# Side-chain substitutions in a minibinder against an integrase DNA-binding domain

A binder at this site has to cover a patch of β-strands and loops in which small nonpolar residues, an aromatic ring and exposed backbone groups lie among positively charged side chains. Covering polar groups costs them their water, so shape and polar pairing must be solved together. The target is an integrase DNA-binding domain-containing protein from Pseudomonadota, and the binder is a helical protein of 75 residues. All structures and changes in binding described here are computed predictions, not measurements.

Target sequence: MLTDTAVRNAKPKDKPYKIADSGGLYLLVKSAGKYWRMDYRYADKRKTLAIGVYPTVTLTAARKKRDEARELLTKEVDPALAKAVNKQVKKHANENTFQAIALE

Starting binder: SREELERRMRAFADDIAEDMRELKAKSGGGPYDPAEIANLLDEIDQYFEAIGGDDPESQRKKREIILAVRRFAAQ

This is the structural model for those sequences.
């Protein structure tokens, strides 16, 4: 399992690399930053959820988001698709409020 | 600094481009899973929020990366 110190001290290497926590959660360390992702299976396919970006999303927050995603999986809901739907609904509501701008 | 912000944005664009190449290789060139495209778009939003690129030039770069992902998804 990861610690806050390990996450903070992880540094980029010549190639991207992963540092595992648990429950499919890992920190992906790339040149541009450190990304929280979760590997999971859905409908017999291996999939990846983008959880957030360190340090805005902390280790504790990433674990909470992982647990929320795992709960959706117990209900046979794809957490990546659920996130996409919620984002589209929020975007649509904003467009209705400000009258849709044809360019965006 | 402005120079560091621009370096990070270029590095991030490169990371996204590599992610798209990996997705293409994995899927055999499309059609792409909407959930995988949503992951890319969400990560773009989260990254630019994290680096504080609220200025117009940074937002233009963000939109360019988003457009590249949308063009990729339409293939």
């Amino acid at each position: 399992m990861l610690t806050d110190t390990a996450v903070r001290n992880a540094k980029p290497k010549d190639k991207p690399y992963k540092i595992a926590d648990s429950g499919g959660l890992y920190l992906l360390v790339k040149s541009a930053g450190k990304y929280w992702r979760m590997d999971y299976r859905y409908a017999d396919k291996r999939k990846t959820l983008a959880i957030g970006v360190y340090p805005t999303v902390t280790l504790t927050a990433a674990r909470k988001k992982r647990d929320e995603a795992r709960e959706l999986l117990t209900k046979e809901v794809d957490p990546a698709l659920a996130k996409a739907v919620n984002k589209q609904v929020k975007k649509h509501a904003n467009e209705n409020t400000f009258q849709a701008i044809a360019l965006e | 600094s402005r120079e560091e912000l621009e370096r990070r944005m270029r590095a991030f664009a490169d990371d996204i481009a590599e992610d798209m190449r990996e997705l293409k290789a994995k899927s055999g060139g499309g059609p792409y899973d909407p959930a995988e495209i949503a992951n890319l778009l969400d990560e773009i939003d989260q990254y630019f929020e994290a680096i504080g690129g609220d200025d117009p030039e940074s937002q233009r770069k963000k939109r360019e990366i988003i457009l590249a992902v949308r063009r990729f998804a339409a293939q």

Each design is compared with the parent sequence, the best binder up to that point.

## Asp42 to Arg

Asp42, in the binder's second helix, packs against target Lys83 and forms salt bridges with Lys83 and Lys87. With arginine here, the binder is predicted to bind more tightly. Arg42 packs against target Ala50 and Ala80 and hydrogen-bonds to the Ala80 backbone, while binder Gln46 gains a bond to the Ala50 backbone. This longer reach seems to outweigh the lost salt bridges, including one from binder Asp45 to target Lys87. The design becomes the parent.

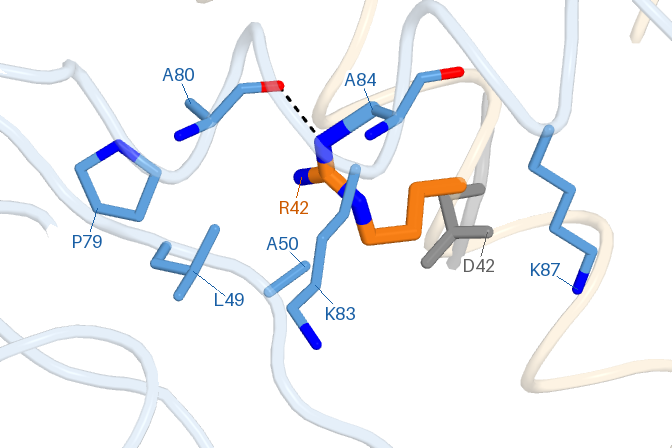
Asp42 to Arg near target Ala50, Ala80, Lys83 and Lys87, with the old side chain gray, the new one orange and target residues blue. In every panel, a dashed line is a polar contact in that particular model; the text counts only contacts that most of the models share.

## Asn39 to Ser and Gln46 to Ala

In the second helix, Asn39 hydrogen-bonds to the backbone of target Thr48 and Ala50 and packs against Leu49 and Ala50. Gln46 bonds to the backbone of target Ala50 and Ile51 and rests on Gly52. With both substitutions, predicted association is on par with the parent, which is retained. Ser39 keeps the backbone bonds without the packing, and Ala46 only grazes target Gly52 and Val53. The bonds from Gln46 may be dispensable, although opposing effects could cancel.

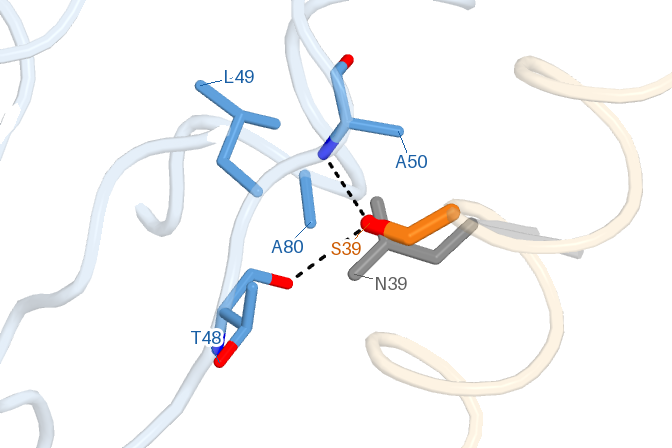
Asn39 to Ser beside target Thr48, Leu49 and Ala50.

## Asp19 to Tyr

Asp19, in the first helix, forms salt bridges with target Lys30 and Arg37. Relative to the parent, the tyrosine design is predicted to bind far worse and is dropped. Tyr19 bonds to the target Thr48 backbone, but the binder shifts and its Asn39 loses its backbone bonds. A bulky neutral ring probably cannot replace a compact acid between these basic residues.

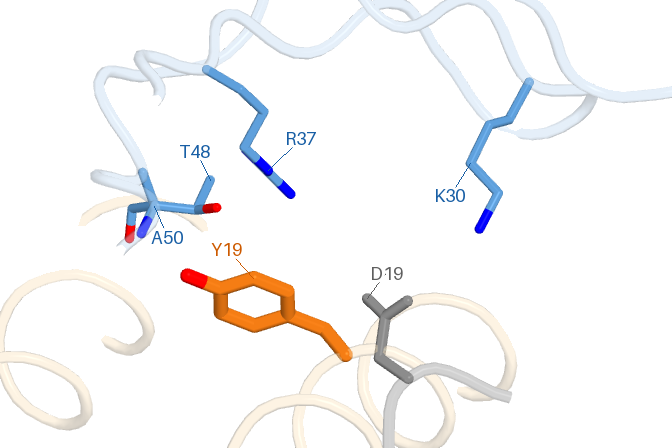
Asp19 to Tyr with target Lys30, Arg37 and Thr48.

## Glu49 to Asn

Glu49, in the second helix, has no stable contact with the target. The substitution does not move predicted binding, and the parent stays. Asn49 also makes no lasting contact, which likely explains why the charge matters little.

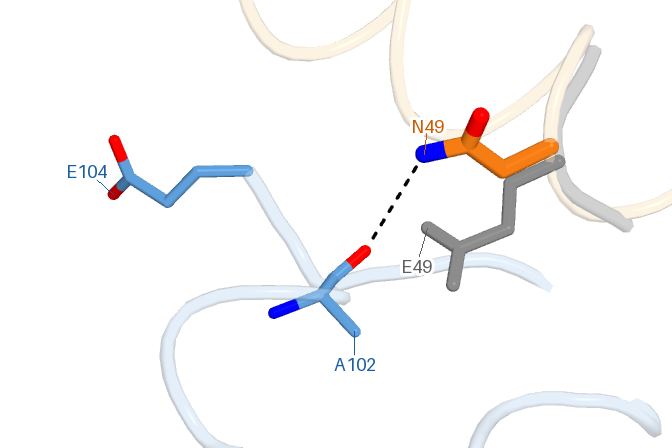
Glu49 to Asn with target Ala102 and Glu104.

## Lys62 to His and Arg70 to Ala

Both residues lie in the third helix, and neither touches the target consistently in the parent. With these substitutions, the modelled binder appears to bind far less tightly and is discarded. No reliable binding arrangement emerges. The contacts do not explain the loss, and neither substitution can be singled out.

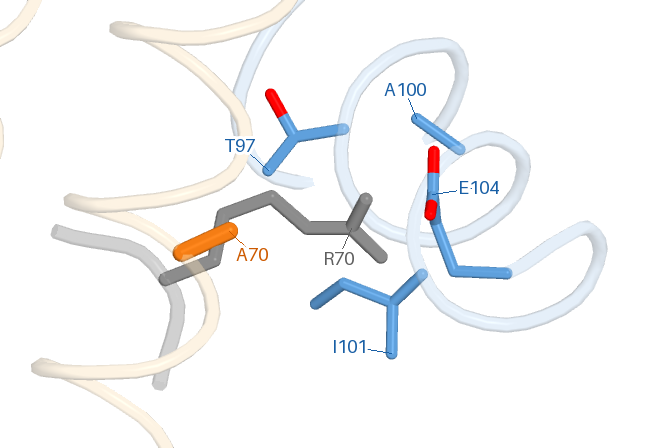
Arg70 to Ala with target Thr97, Ala100, Ile101 and Glu104.

## Tyr47 to Phe

Tyr47, in the second helix, packs against target Ala32, Tyr35 and Val53 and hydrogen-bonds to the Ala32 backbone. For the binder carrying phenylalanine, predicted association is favored over the parent. The ring still lies against Ala32 and Tyr35, and binder Gln46 gains a bond to the target Gly52 backbone. The hydroxyl's bond may not have repaid the cost of removing it from water. Phe47 is carried forward.

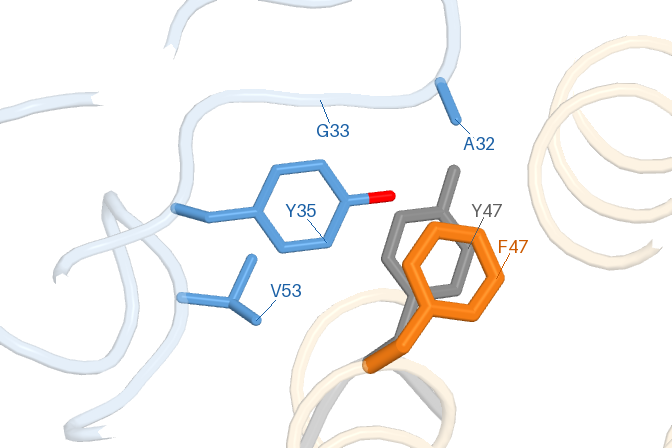
Tyr47 to Phe among target Ala32, Gly33, Tyr35 and Val53.

## Phe12 to Leu

Phe12, in the first helix, packs against target Tyr35. Relative to the parent, leucine is expected to bind far worse and is not kept. Leu12 only brushes target Ala32 and Tyr35, and binder Glu43 loses its packing against target Ala50. A branched side chain probably meets Tyr35 less well than a flat ring does.

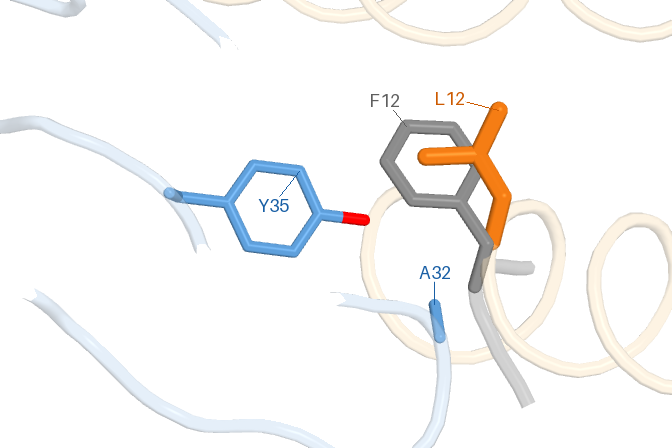
Phe12 to Leu beside target Ala32 and Tyr35.

## Asp15 to Phe and Glu43 to Met

Asp15, in the first helix, packs against target Lys30 and forms a salt bridge with it. Glu43, in the second, pairs with target Arg37 and packs against Tyr35 and Ala50. Together the substitutions severely impair predicted binding, so the parent stands. The model finds no dependable placement for this binder. Removing acids that face basic residues is a plausible cause, but the share of each substitution is unknown.

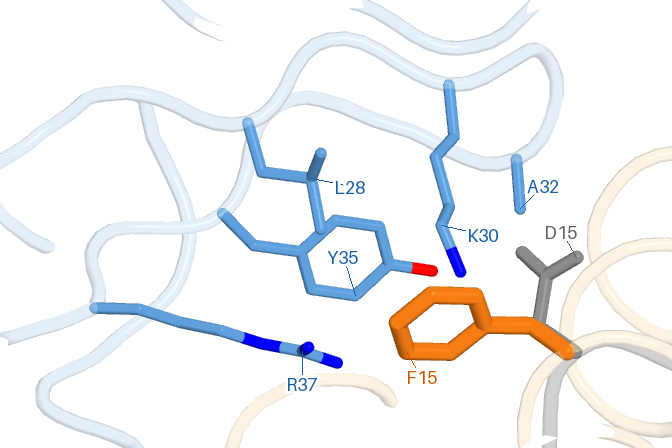
Asp15 to Phe, laid onto the parent's pose, near target Lys30, Tyr35 and Arg37.

## Arg7 to Glu and Arg8 to Ala

These first-helix arginines hydrogen-bond to the backbone of a target loop, Arg7 at Ser31 and Arg8 at Ala32. With both replaced, the binder is predicted to bind far less tightly and is set aside. Its position on the target becomes uncertain. Neither new side chain can donate a hydrogen bond, so the pair may remove an anchor on this loop.

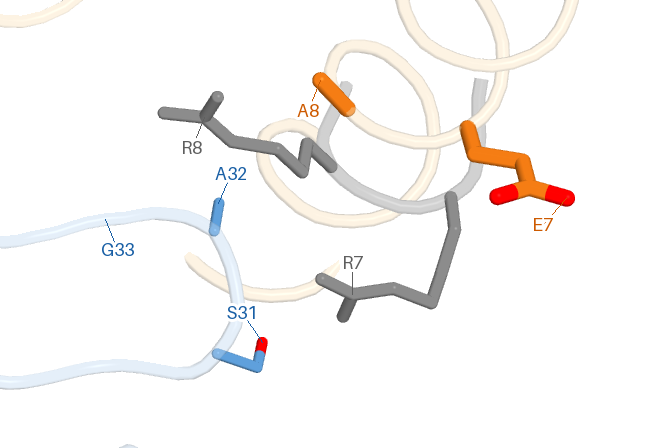
Arg7 to Glu and Arg8 to Ala beside target Ser31, Ala32 and Gly33.

## Glu43 to Leu

Glu43 lies across target Tyr35 and Ala50 and forms a salt bridge with Arg37. For the binder carrying leucine, predicted association is disfavored relative to the parent, which is kept. Leu43 retains only the Tyr35 contact, and binder Arg42 stops packing against target Ala80. Nonpolar contact alone apparently cannot replace glutamate's combination of reach and charge.

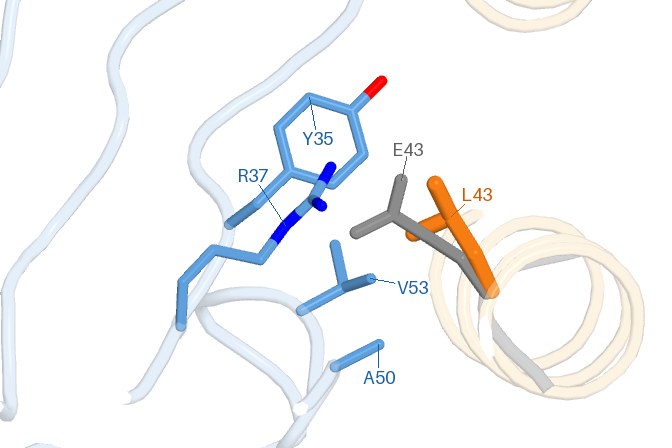
Glu43 to Leu near target Tyr35, Arg37 and Ala50, with the parent laid onto the new pose.

## Glu43 to Asp

This substitution shortens the same glutamate, which contacts target Tyr35, Arg37 and Ala50, by one methylene group. Relative to the parent, the design is predicted to bind far worse and is dropped. Asp43 keeps the Arg37 salt bridge and the Tyr35 contact but no longer packs against Ala50. Binder Asp19 loses its own bridge to Arg37, and Gln46 loses its bonds to the target backbone at Ala50 and Ile51. Charge is thus insufficient, and the shorter acid probably reaches Arg37 at its neighbors' expense.

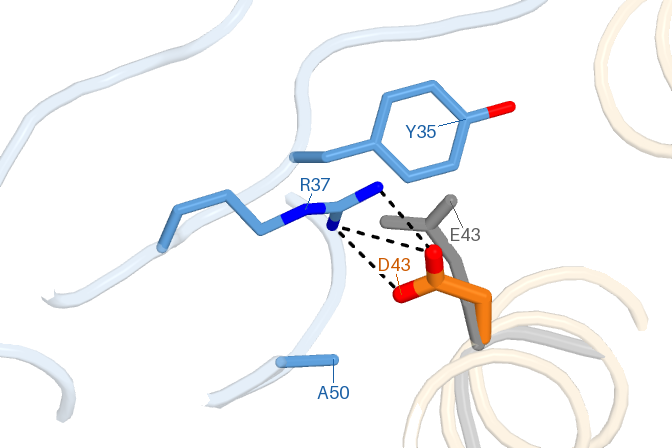
Glu43 to Asp near target Tyr35, Arg37 and Ala50, with the parent laid onto the new pose.

## Ala35 to Val

Ala35, early in the second helix, packs against target Leu81. Valine greatly impairs predicted binding, and the parent is unchanged. Val35 touches both target Ala80 and Leu81, while binder Arg42 loses its packing against Ala80. The branched side chain may crowd this spot, and valine also suits a helix less well than alanine.

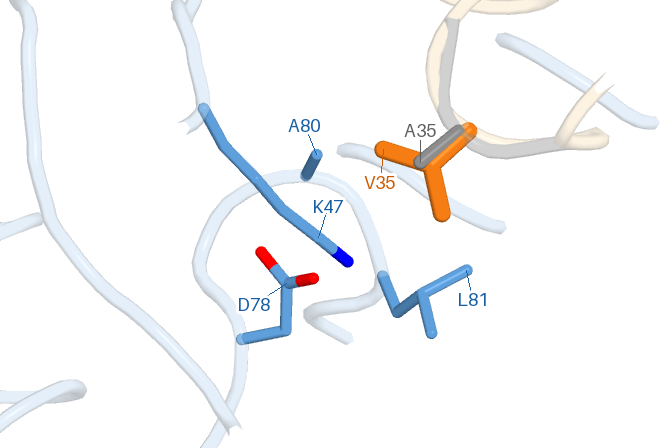
Ala35 to Val near target Lys47, Asp78, Ala80 and Leu81, with the parent laid onto the new pose.

## Ala50 to Ser

The binder's own Ala50, in the second helix, packs against target Val53. With serine, the binder appears in the model to bind about as tightly, so alanine stays. Ser50 keeps the contact, suggesting that this position can accommodate a small polar group.

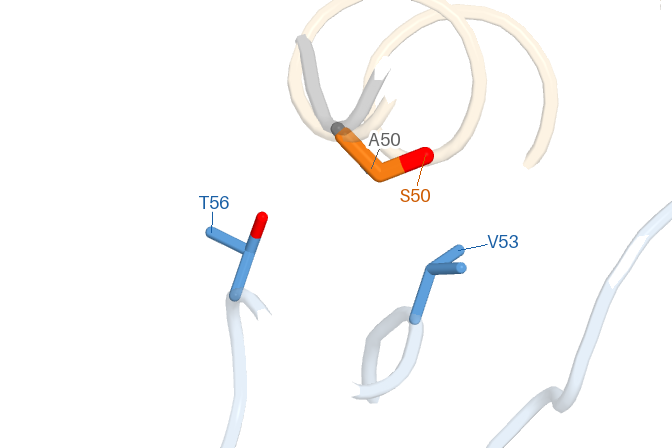
Binder Ala50 to Ser near target Val53 and Thr56, with the parent laid onto the new pose.

## Phe47 to Ile

Phe47 packs against target Ala32 and Tyr35. For the binder carrying isoleucine, predicted association is strongly disfavored, and phenylalanine is retained. No trustworthy complex is obtained. Since both tyrosine and phenylalanine support an interface, the position probably needs an aromatic ring as well as hydrophobicity.

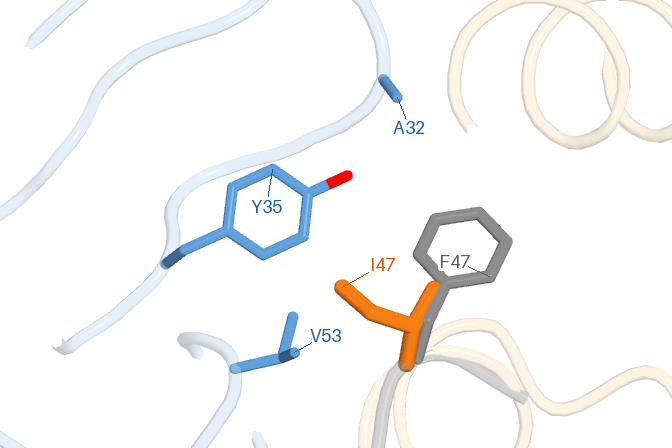
Phe47 to Ile, laid onto the parent's pose, beside target Ala32, Tyr35 and Val53.

## Phe12 to Tyr and Glu36 to Lys

Phe12 rests on target Tyr35, while Glu36, in the second helix, makes marginal contact with target Lys47. Relative to the parent, the pair is expected to bind far worse and is not adopted. Tyr12 packs against target Ala32 and Tyr35, and Lys36 has no persistent partner. An unpaired hydroxyl or a positive charge near Lys47 could be responsible, but the contacts do not settle this.

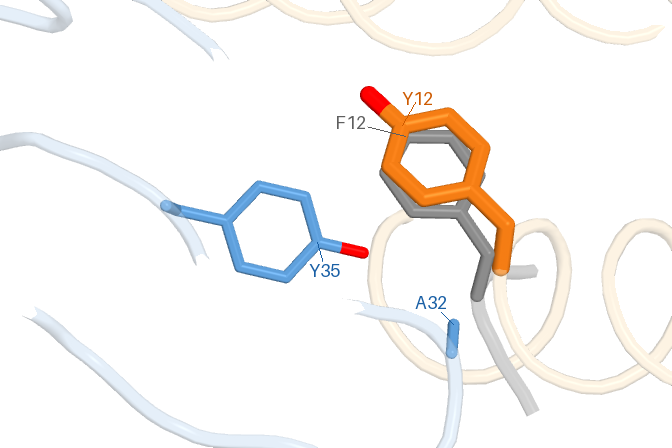
Phe12 to Tyr beside target Ala32 and Tyr35.

## Phe12 to His and Gln46 to Ala

Phe12 packs against target Tyr35. Gln46 hydrogen-bonds to the backbone of target Ala50, Ile51 and Gly52 and packs against Ala50 and Gly52. Together the substitutions improve predicted binding, and the design becomes the parent. His12 keeps a ring against Tyr35 and adds a hydrogen bond to it. Ala46 packs against target Gly52 and Val53, and binder Glu49 now touches target Thr56, although Arg42 loses its packing against Ala80. The new bond and a closer fit of the second helix may both contribute, but neither substitution is tested alone.

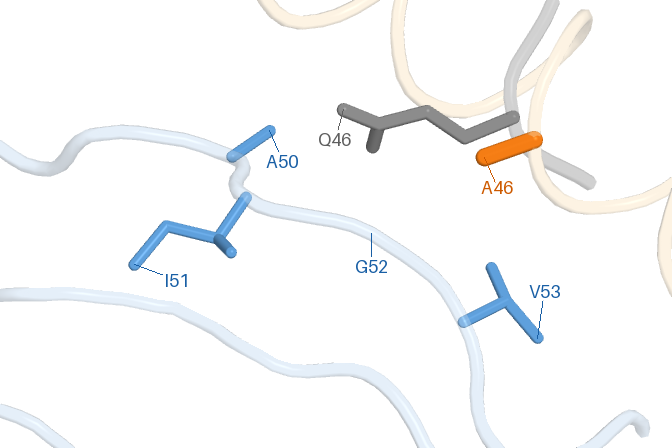
Gln46 to Ala beside target Ala50, Ile51, Gly52 and Val53.

## Arg2 to Tyr

Arg2, at the start of the first helix, has no regular contact with the target. With tyrosine, predicted binding is about the same, and the parent is kept. Tyr2 also finds no partner, consistent with a position outside the interface.

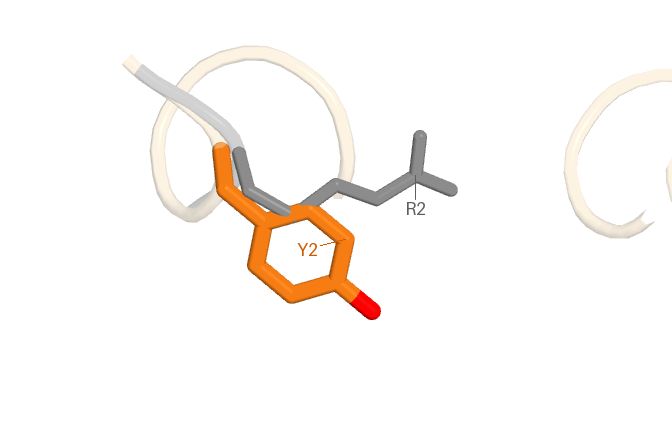
Arg2 to Tyr, with the parent laid onto the new pose and no target residue close enough to draw.

## The resulting binder

The best design carries Phe12 to His, Asp42 to Arg, Gln46 to Ala and Tyr47 to Phe. It is predicted to bind far better than the starting binder, with a confidently modelled interface.

Final sequence: SREELERRMRAHADDIAEDMRELKAKSGGGPYDPAEIANLLREIDAFFEAIGGDDPESQRKKREIILAVRRFAAQ

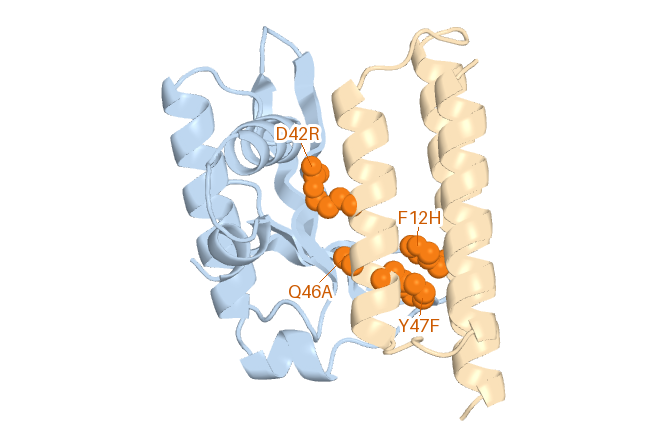
The whole final complex, with the target pale blue, the binder pale orange and the side chains that differ from the start as orange spheres.

## What the target wants from a binder

The predictions favor rings at binder positions 12 and 47, against target Tyr35. Phenylalanine is preferred at 47, and histidine serves at 12 when accompanied by Ala46. Around them, the predictions favor acids facing the target's basic residues, particularly Asp19 and the full length of Glu43 at target Arg37.

The target's exposed backbone is met by hydrogen-bonding side chains: binder Arg7 and Arg8 at the Ser31–Ala32 loop, Asn39 at Thr48 and Ala50, and Arg42 at Ala80. Small residues fit at binder position 35, against target Leu81, and at 46 and 50, against target Val53. Positions 2 and 49 tolerate the substitutions tried.

The predictions disfavor branched aliphatic residues in place of the rings, a shorter or neutral residue at 43, tyrosine at 19 and valine at 35. They also disfavor the paired substitutions at 7 and 8, 15 and 43, 12 and 36, and 62 and 70. The third-helix pair warns that a residue without steady target contacts is not necessarily free to change.